# Mutating a nanobody against an Alistipes restriction endonuclease subunit S

The starting design was a nanobody (VHH) that sat with all three CDR loops against restriction endonuclease subunit S from Alistipes. All structures and outcomes here were computed, and none has been tested in the laboratory.

Target sequence: MRLSSICALIDGEKKEGQQLCLDAKFLRGKSTGEYQQRGKFVHKGDNIILVDGENSGEVFTVPCDGYMGSTFKQLWVSSAMHLPYVLNFILFYKELLRKSKRGAAIPHLNKEIFYSLIIGMPPYREQQRISARIDELSQLFK

Starting design: QVQLVETGGGLVQPGGSLRLSCTASGFTFSDHPMTWYRQAPGKQRELVAVITAENRYTNYTDSVRGRFTISRDNTKNMVYLQMNSLKPEDTAVYYCNVDELGSWGQGTQVTVSS

Here is the predicted structure of the unmutated complex.
């Protein structure tokens, strides 16, 4: 099954009003954040993916309500999928996504390659078991 | 080169129904998720609905959930929005979009008024 069959990259909903800016520095814990008066709003628990920059393809789960930075798109994943299973798949292929950039001109997410990636669709409970096992293994390699 | 043409808008009374259509060309339609947005006078465009590439999964903004249905026909390169139980707050220009390609059509006006 192609990723385009179970998820979408969307621009999100514009809002006005003071909110925290959820840029990559803040999401990595490298800043306390800045406030903005308008932007593309996301809720705690939403997923956003970097589409520009050296780390294109990196996915964050939003820790609090706020405006996503301009280098992001919202990643909507169907509730038919176990979200951690899909996020682990995307992380695994992050290097492939980055290597698809044309030369060194502008690093960005290759959305055509992203949507064309083939993800396995085992039953939902098996997706849960697989993602839990991956999490256990990644803790061992820290 | 990406072209999106919305049709089916009009004037309707509260509680009425409309079906919007969008014809897409200039890209491989079946490979892309599609979205509907709307823009009311003096407001920013807002997301209404999204559908995945294989016509399998959909999502909606809360204000239209249960009243609107997005669908697609990959053989005709068309995406649809069935709008039922229309309210005055649904008055807007409606646009279909393929977000990752950044192209917009002219939209189609929907006016809900008594």
């Amino acid at each position: 099954m192609r990723l385009s069959s179970i998820c979408a990259l969307i621009d999100g909903e514009k809002k006005e009003g003071q909110q925290l800016c959820l840029d990559a520095k803040f999401l990595r814990g490298k800043s306390t954040g800045e406030y903005q008066q308008r932007g593309k709003f996301v809720h705690k628990g939403d997923n956003i993916i970097l589409v520009d920059g050296e780390n294109s393809g990196e996915v964050f789960t939003v820790p609090c309500d706020g405006y996503m930075g301009s280098t992001f798109k919202q990643l909507w994943v169907s509730s038919a999928m176990h979200l951690p299973y899909v996020l682990n798949f995307i992380l695994f292929y992050k290097e492939l996504l980055r290597k698809s950039k044309r030369g060194a001109a502008i690093p960005h997410l290759n959305k055509e390659i992203f949507y064309s990636l083939i993800i396995g669709m085992p039953p939902y409970r098996e997706q849960q078991r697989i993602s839990a096992r991956i999490d256990e293994l990644s803790q061992l390699f820290k | 080169q990406v072209q999106l043409v919305e049709t089916g808008g009009g004037l309707v009374q509260p509680g009425g129904s409309l079906r919007l259509s969008c014809t897409a060309s200039g890209f491989t339609f079946s490979d892309h998720p599609m979205t509907w947005y709307r823009q009311a006078p003096g407001k920013q465009r807002e997301l209404v609905a999204v559908i995945t590439a294989e016509n399998r999964y959909t999502n909606y903004t809360d204000s239209v959930r249960g009243r609107f249905t997005i669908s697609r026909d990959n053989t005709k390169n068309m995406v649809y929005l069935q709008m039922n139980s229309l309210k005055p707050e649904d008055t807007a220009v409606y646009y279909c979009n393929v977000d990752e390609l950044g192209s917009w059509g002219q939209g189609t006006q929907v006016t809900v008024s008594s």

Numbering is sequential along each chain and follows no antibody scheme. CDR1 met target R2, A8 and Y115, while CDR2 covered target S4 to C7 and W76. CDR3 reached target I10, D11, K73, K111 and Y115. Every mutation was in the binder, and each mutant was built on and compared with the running best.

## D31E, A53L and E54A

Binder D31 formed a salt bridge with target R2, A53 shared a backbone hydrogen bond with target S4, and E54 touched target S5. The mutant was predicted to bind far worse and was dropped. It had no reliable pose, leaving the cause open.

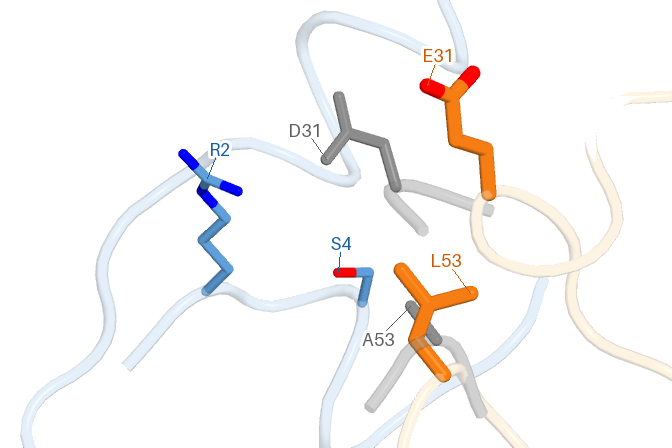
A53L and D31E near target R2 and S4, with old side chains gray, new ones orange and target residues blue. Throughout, dashed lines are the polar contacts of just the one model drawn; the description keeps to bonds found in a majority of the models.

## A53L and E54Q

These mutations again changed the residues lying against target S4 and S5. The calculation strongly disfavored the pair and could not place the binder with confidence. Leucine, common to both mutants, may crowd the close backbone contact at binder position 53, although it was never tested alone.

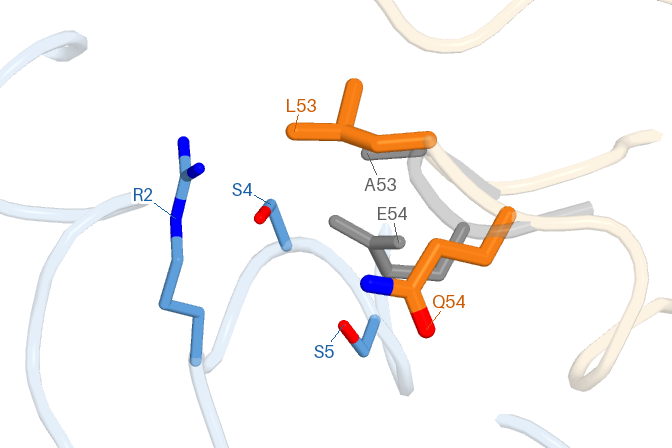
A53L and E54Q beside target R2, S4 and S5.

## D31N, H32F and L101F

Binder D31 paired with target R2, whereas H32 and L101 had no lasting contacts. The predicted effect was positive, and this mutant became the running best.

N31 hydrogen-bonded to target R2 and, through its backbone, to S4. F32 lay against target E112 and Y115, while F101 stayed free. Elsewhere, binder D99 gained salt bridges to target K73 and K111, and binder Y37 took over its bond to the target D11 backbone. Aromatic packing and the added hydrogen bonds plausibly both helped.

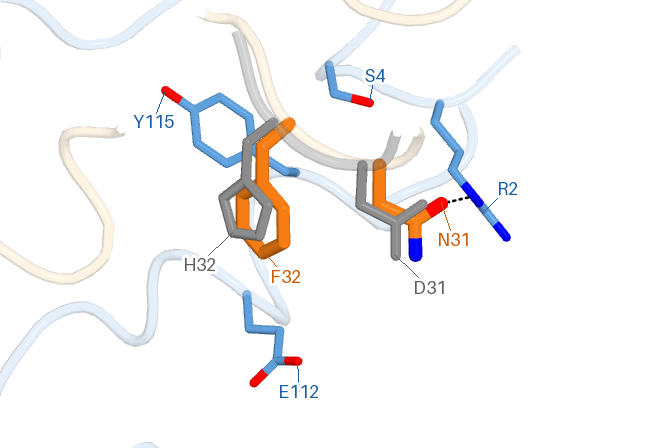
D31N and H32F with target R2, S4, E112 and Y115.

## N31W, P33F and T52S

Binder N31 bonded to target R2 and S4, P33 nestled against target S4, A8 and Y115, and T52 met target S5 to C7 and W76. Predicted affinity was much lower, and no dependable pose emerged. Two large rings may not fit where CDR1 approached so closely.

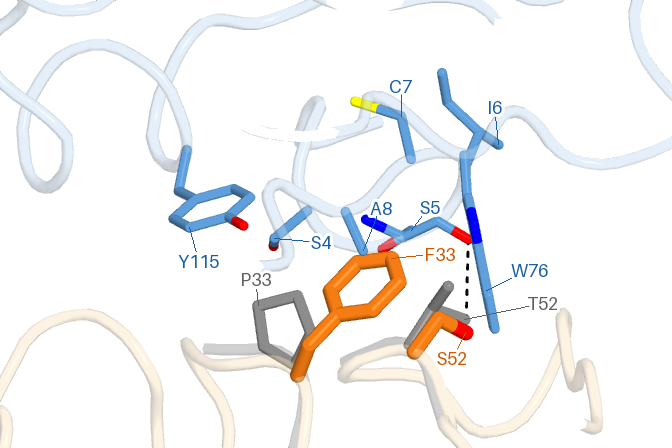
P33F and T52S among target S4 to A8, W76 and Y115.

## F32K, E100D and F101L

Binder F32 rested on target E112 and Y115, E100 touched target K111 and E112, and F101 was free. Predicted binding was about the same, so the running best was kept.

K32 formed a salt bridge with target E112 and still touched Y115. D100 only grazed the target, and L101 made no steady contact. New salt bridges, including one from binder E54 to target R2, may have offset those that binder D99 lost.

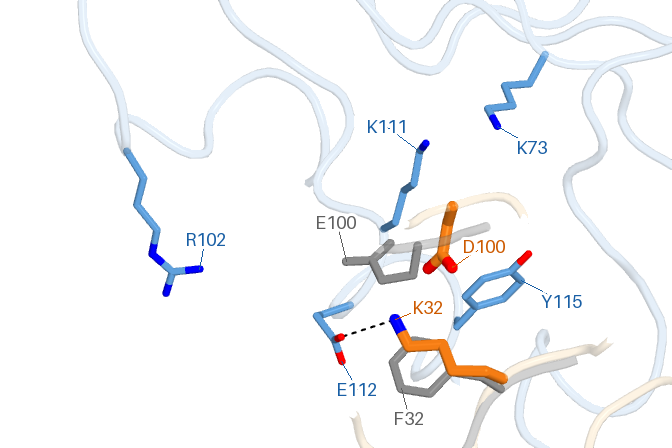
E100D and F32K near target K73, K111, E112 and Y115.

## T52M, N55L and Y57W

In CDR2, T52 sat against target S5 to C7 and W76, N55 against target S5, and Y57 against target I6, S78 and A80. The predicted effect was strongly negative. No trustworthy pose remained, perhaps because three enlarged side chains overfilled a snug surface.

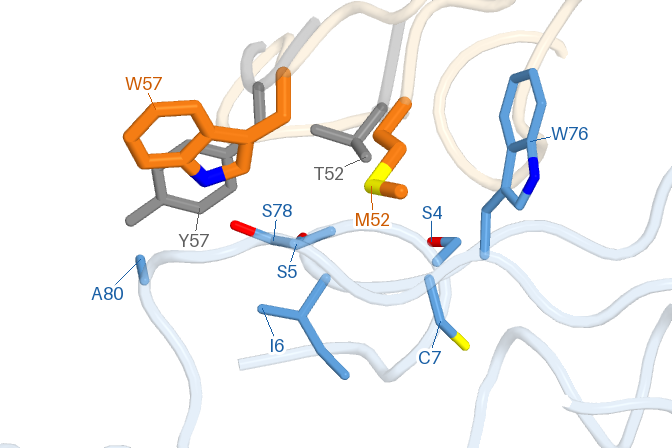
T52M and Y57W with target S5, I6, W76, S78 and A80.

## Y57W, E100Y and F101Y

Binder Y57 covered target I6, S78 and A80, E100 met target K111 and E112, and F101 had no partner. This mutant was predicted to bind much worse, and its placement was uncertain. Added bulk at binder position 57 or 100 could be responsible.

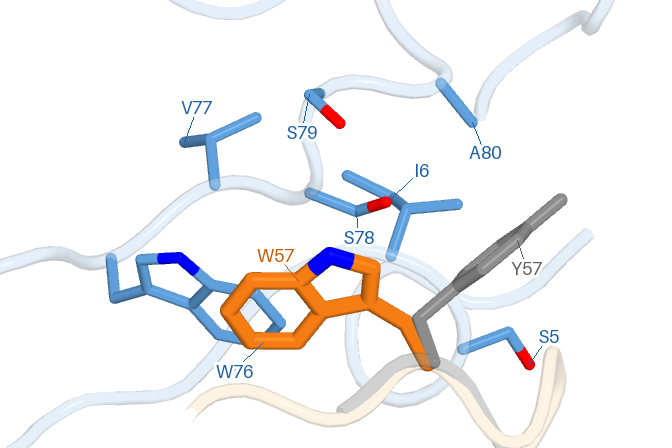
Y57W overlaid on the earlier design's pose, near target I6, S78 and A80.

## N55T, T58M and D99Y

Binder N55 touched target S5, T58 brushed target W76, and D99 paired with target K73 and K111 while lying near the like-charged D11. Predicted affinity was lower, and the mutations were discarded.

T55 and M58 kept the old contacts, while Y99 leaned on both target lysines without salt bridges. That pointed tentatively to binder position 99, where a bulky ring may fit poorly.

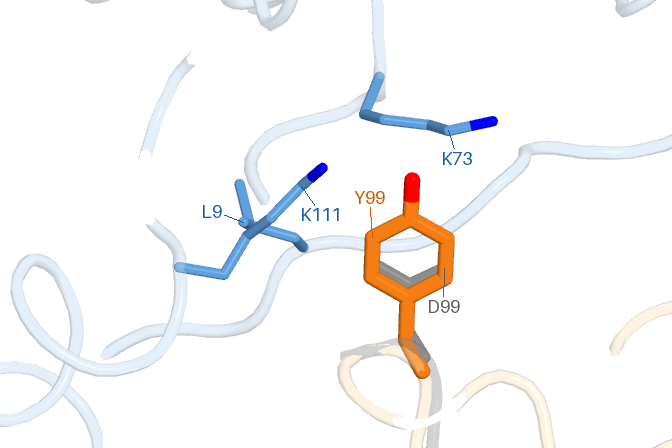
D99Y beside target L9, K73 and K111.

## N31D, P33L and T52A

Binder N31 bonded to target R2 and S4, P33 met target S4, A8 and Y115, and T52 spanned target S5 to C7 and W76. The mutant was heavily disfavored by the calculation and lacked a credible pose. Since the starting design had accommodated D31, replacing the rigid proline or trimming the threonine seemed the likelier cause.

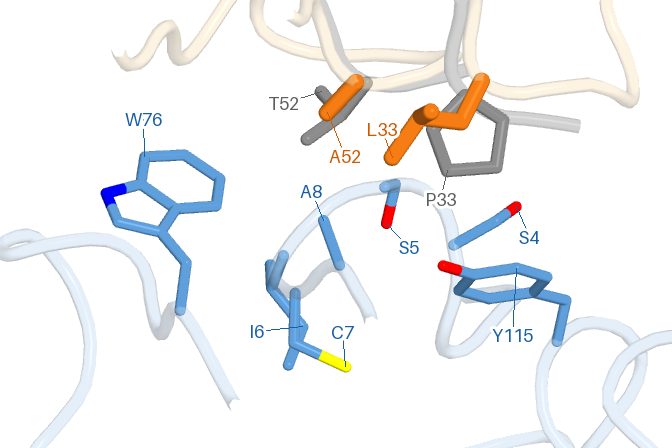
T52A and P33L among target S4 to A8, W76 and Y115.

## E100S and F101L

Binder E100 touched target K111 and bonded to the backbone of target E112, bringing two negative charges together. F101 had no steady contact. The mutant was predicted to bind better and became the running best.

S100 rested against target K111 and Y115, and L101 remained free. Binder S30 and E54 engaged target R2, while binder D99 traded its salt bridges for a bond to the target D11 backbone. Less bulk and less repulsion near target E112 may explain the gain.

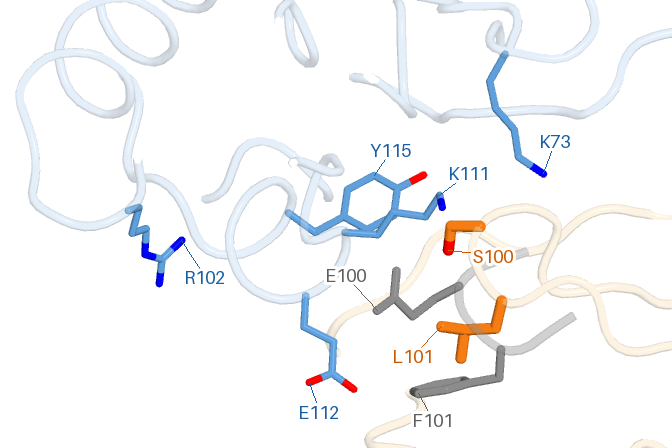
E100S and F101L with target K73, K111, E112 and Y115.

## P33Y, T35R and T52Y

Binder P33 contacted target S4, A8 and Y115, T35 grazed target I10, and T52 met target S5, I6 and W76. Predicted affinity was far lower.

The binder adopted a different pose, with Y33 on target G12 and E13, R35 in a salt bridge with target E13, and Y52 on target I10, Q74 and W76. The larger side chains probably could not fit the original arrangement.

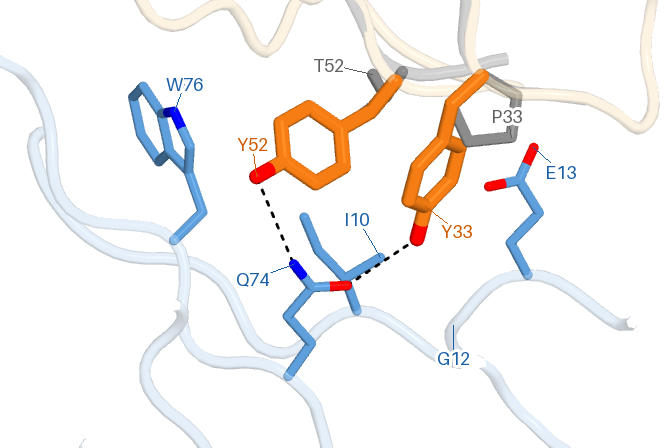
T52Y and P33Y near target I10, G12, E13, Q74 and W76, with the old binder overlaid on the new pose.

## N55G, D99A and S100G

Binder N55 had no lasting contact at this stage. D99 touched target I10 and hydrogen-bonded to target K73 and the like-charged D11, while S100 lay on target K111 and Y115. The calculation favored this mutant, which became the running best.

The A99 backbone bonded to target Y115, and G100 made a backbone-to-backbone hydrogen bond with target L9. G55 stayed free, binder Y37 regained its bond to target D11, and binder L101 reached target K111. Small, uncharged residues probably let the CDR3 main chain settle closer and eased repulsion from target D11.

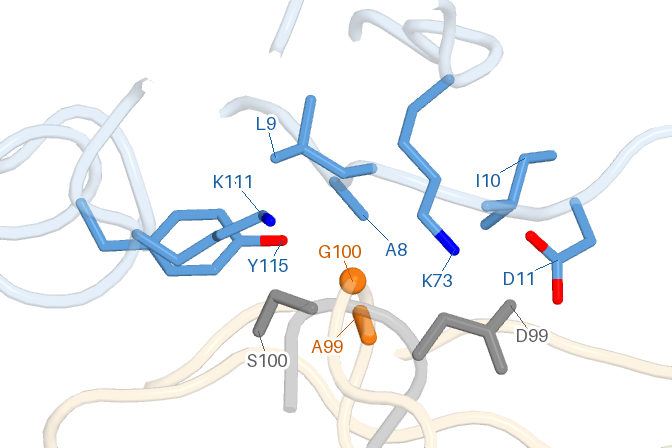
D99A and S100G with target L9, D11, K73, K111 and Y115.

## N31R, P33K and Y57G

Binder N31 bonded to target R2 and S4, P33 fitted against target S4, A8 and Y115, and Y57 covered target I6, S78 and A80. The predicted effect was sharply negative, with no reliable pose. Long, positive side chains near target R2 and the loss of the tyrosine's packing could each have contributed.

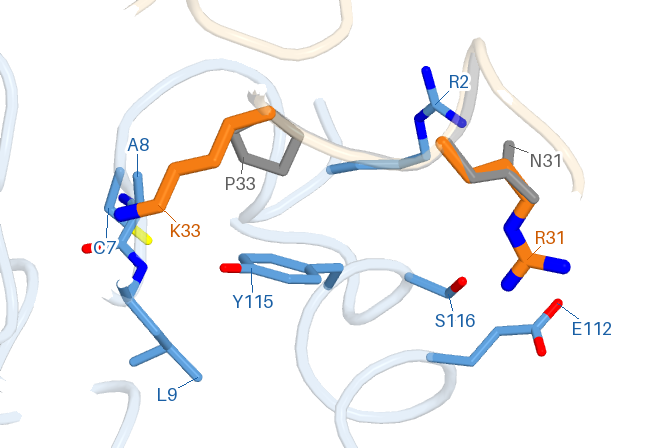
P33K and N31R overlaid on the earlier design's pose, near target R2, A8 and Y115.

## T52V, E54D and R56I

Binder T52 touched target S5, I6 and W76, E54 engaged target R2 and S5, and R56 skimmed target M1. Predicted affinity was essentially unchanged, and the running best stood.

V52 kept the same packing, suggesting that threonine's shape mattered more than its hydroxyl. D54 held target S5 but lost the salt bridge to R2, and I56 had no steady contact.

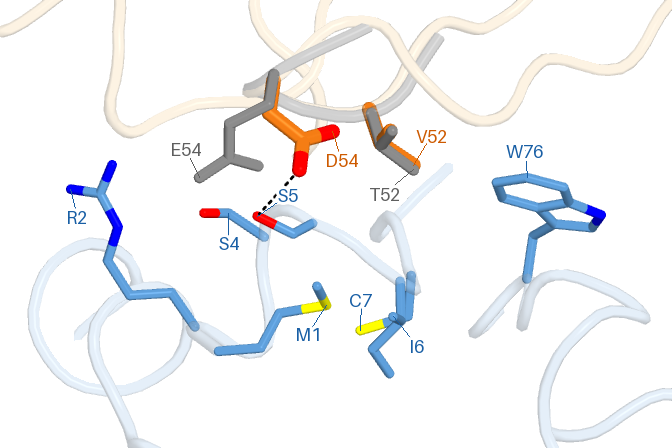
T52V and E54D beside target R2, S5, I6 and W76.

## P33H and A99L

Binder P33 sat against target S4, A8 and Y115, and the A99 backbone bonded to target Y115. The mutant was predicted to bind far worse and could not be confidently placed. Either larger side chain might have pushed its loop off the target.

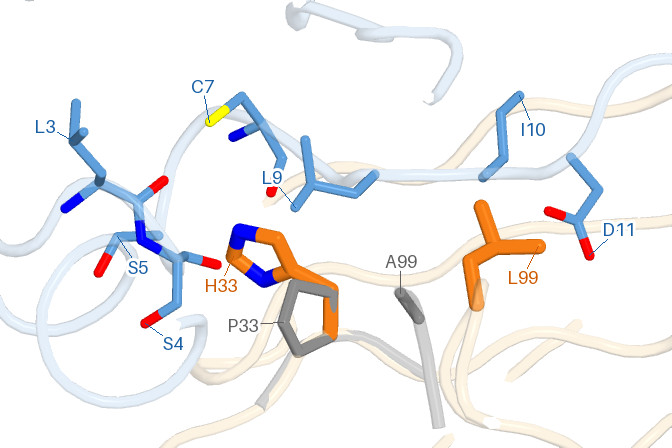
P33H and A99L overlaid on the earlier design's pose, near target S4, L9, I10 and D11.

## N31L, F32L and G100F

Binder N31 bonded to target R2 and S4, F32 touched target E112 and Y115, and G100 paired with the target L9 backbone. The calculation strongly disfavored the combination and gave no dependable pose. Leucine cannot make asparagine's side-chain hydrogen bond, and a ring at binder position 100 may obstruct the backbone pairing.

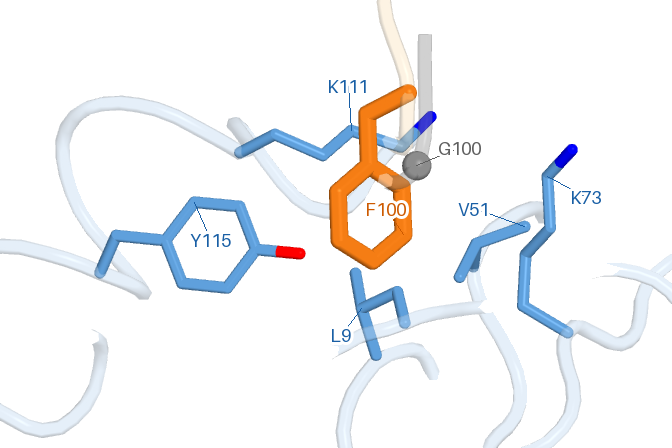
G100F overlaid on the earlier design's pose, among target L9, K73, K111 and Y115.

## T52I and A99K

Binder T52 lay against target S5, I6 and W76, and A99 bonded through its backbone to target Y115. Predicted affinity was much lower, and the pose was uncertain. Isoleucine may exceed the space that valine fitted, or lysine may be too long and too positive near target K73 and K111.

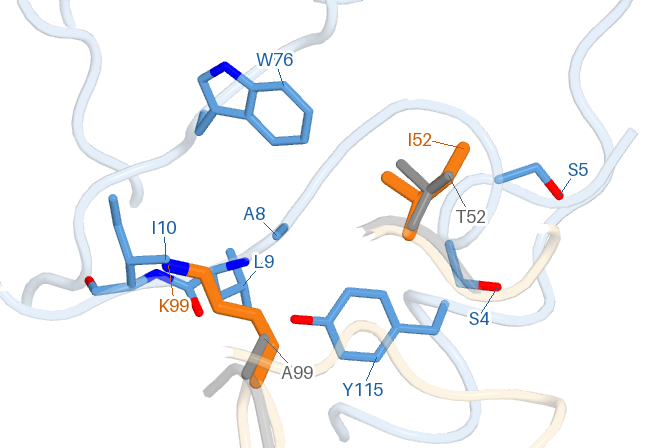
T52I and A99K overlaid on the earlier design's pose, near target S5, L9, W76 and Y115.

## D31N, H32F, N55G, D99A and E100G together

The best design overall carried these net mutations, with binder position 101 back at leucine. It was predicted to bind far better than the starting design, and its interface was modelled with confidence.

Final design: QVQLVETGGGLVQPGGSLRLSCTASGFTFSNFPMTWYRQAPGKQRELVAVITAEGRYTNYTDSVRGRFTISRDNTKNMVYLQMNSLKPEDTAVYYCNVAGLGSWGQGTQVTVSS

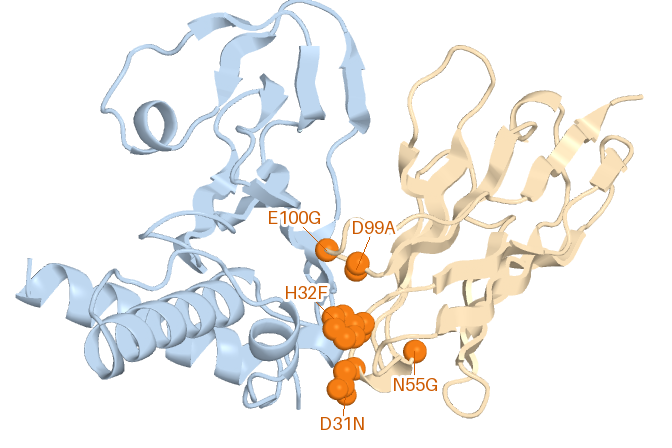
The whole final complex, with the target pale blue, the binder pale orange and side chains that differ from the start as orange spheres.

## What this target wants from a binder

The predictions favor a close fit built on backbone hydrogen bonds and compact side chains. Because mutations always came in groups, preferences at single positions remain inferences.

In CDR1, they favor a hydrogen-bonding N31 toward target R2, and P33 against target S4, A8 and Y115. Every mutant that replaced this proline was strongly disfavored. Binder position 32 suits phenylalanine, or possibly lysine, against target E112 and Y115.

In CDR2, they favor a small branched residue at 52, threonine or valine, against target I6 and W76. Alanine suits position 53 beside target S4, and tyrosine suits 57 over target I6, S78 and A80. Binder positions 54 to 56 appear more tolerant.

In CDR3, they favor alanine at 99 and glycine at 100, whose backbones reach target Y115 and L9. The predictions argue against added bulk at binder positions 33, 52, 53, 57, 99 and 100 and, more tentatively, against acidic side chains beside target D11 and E112.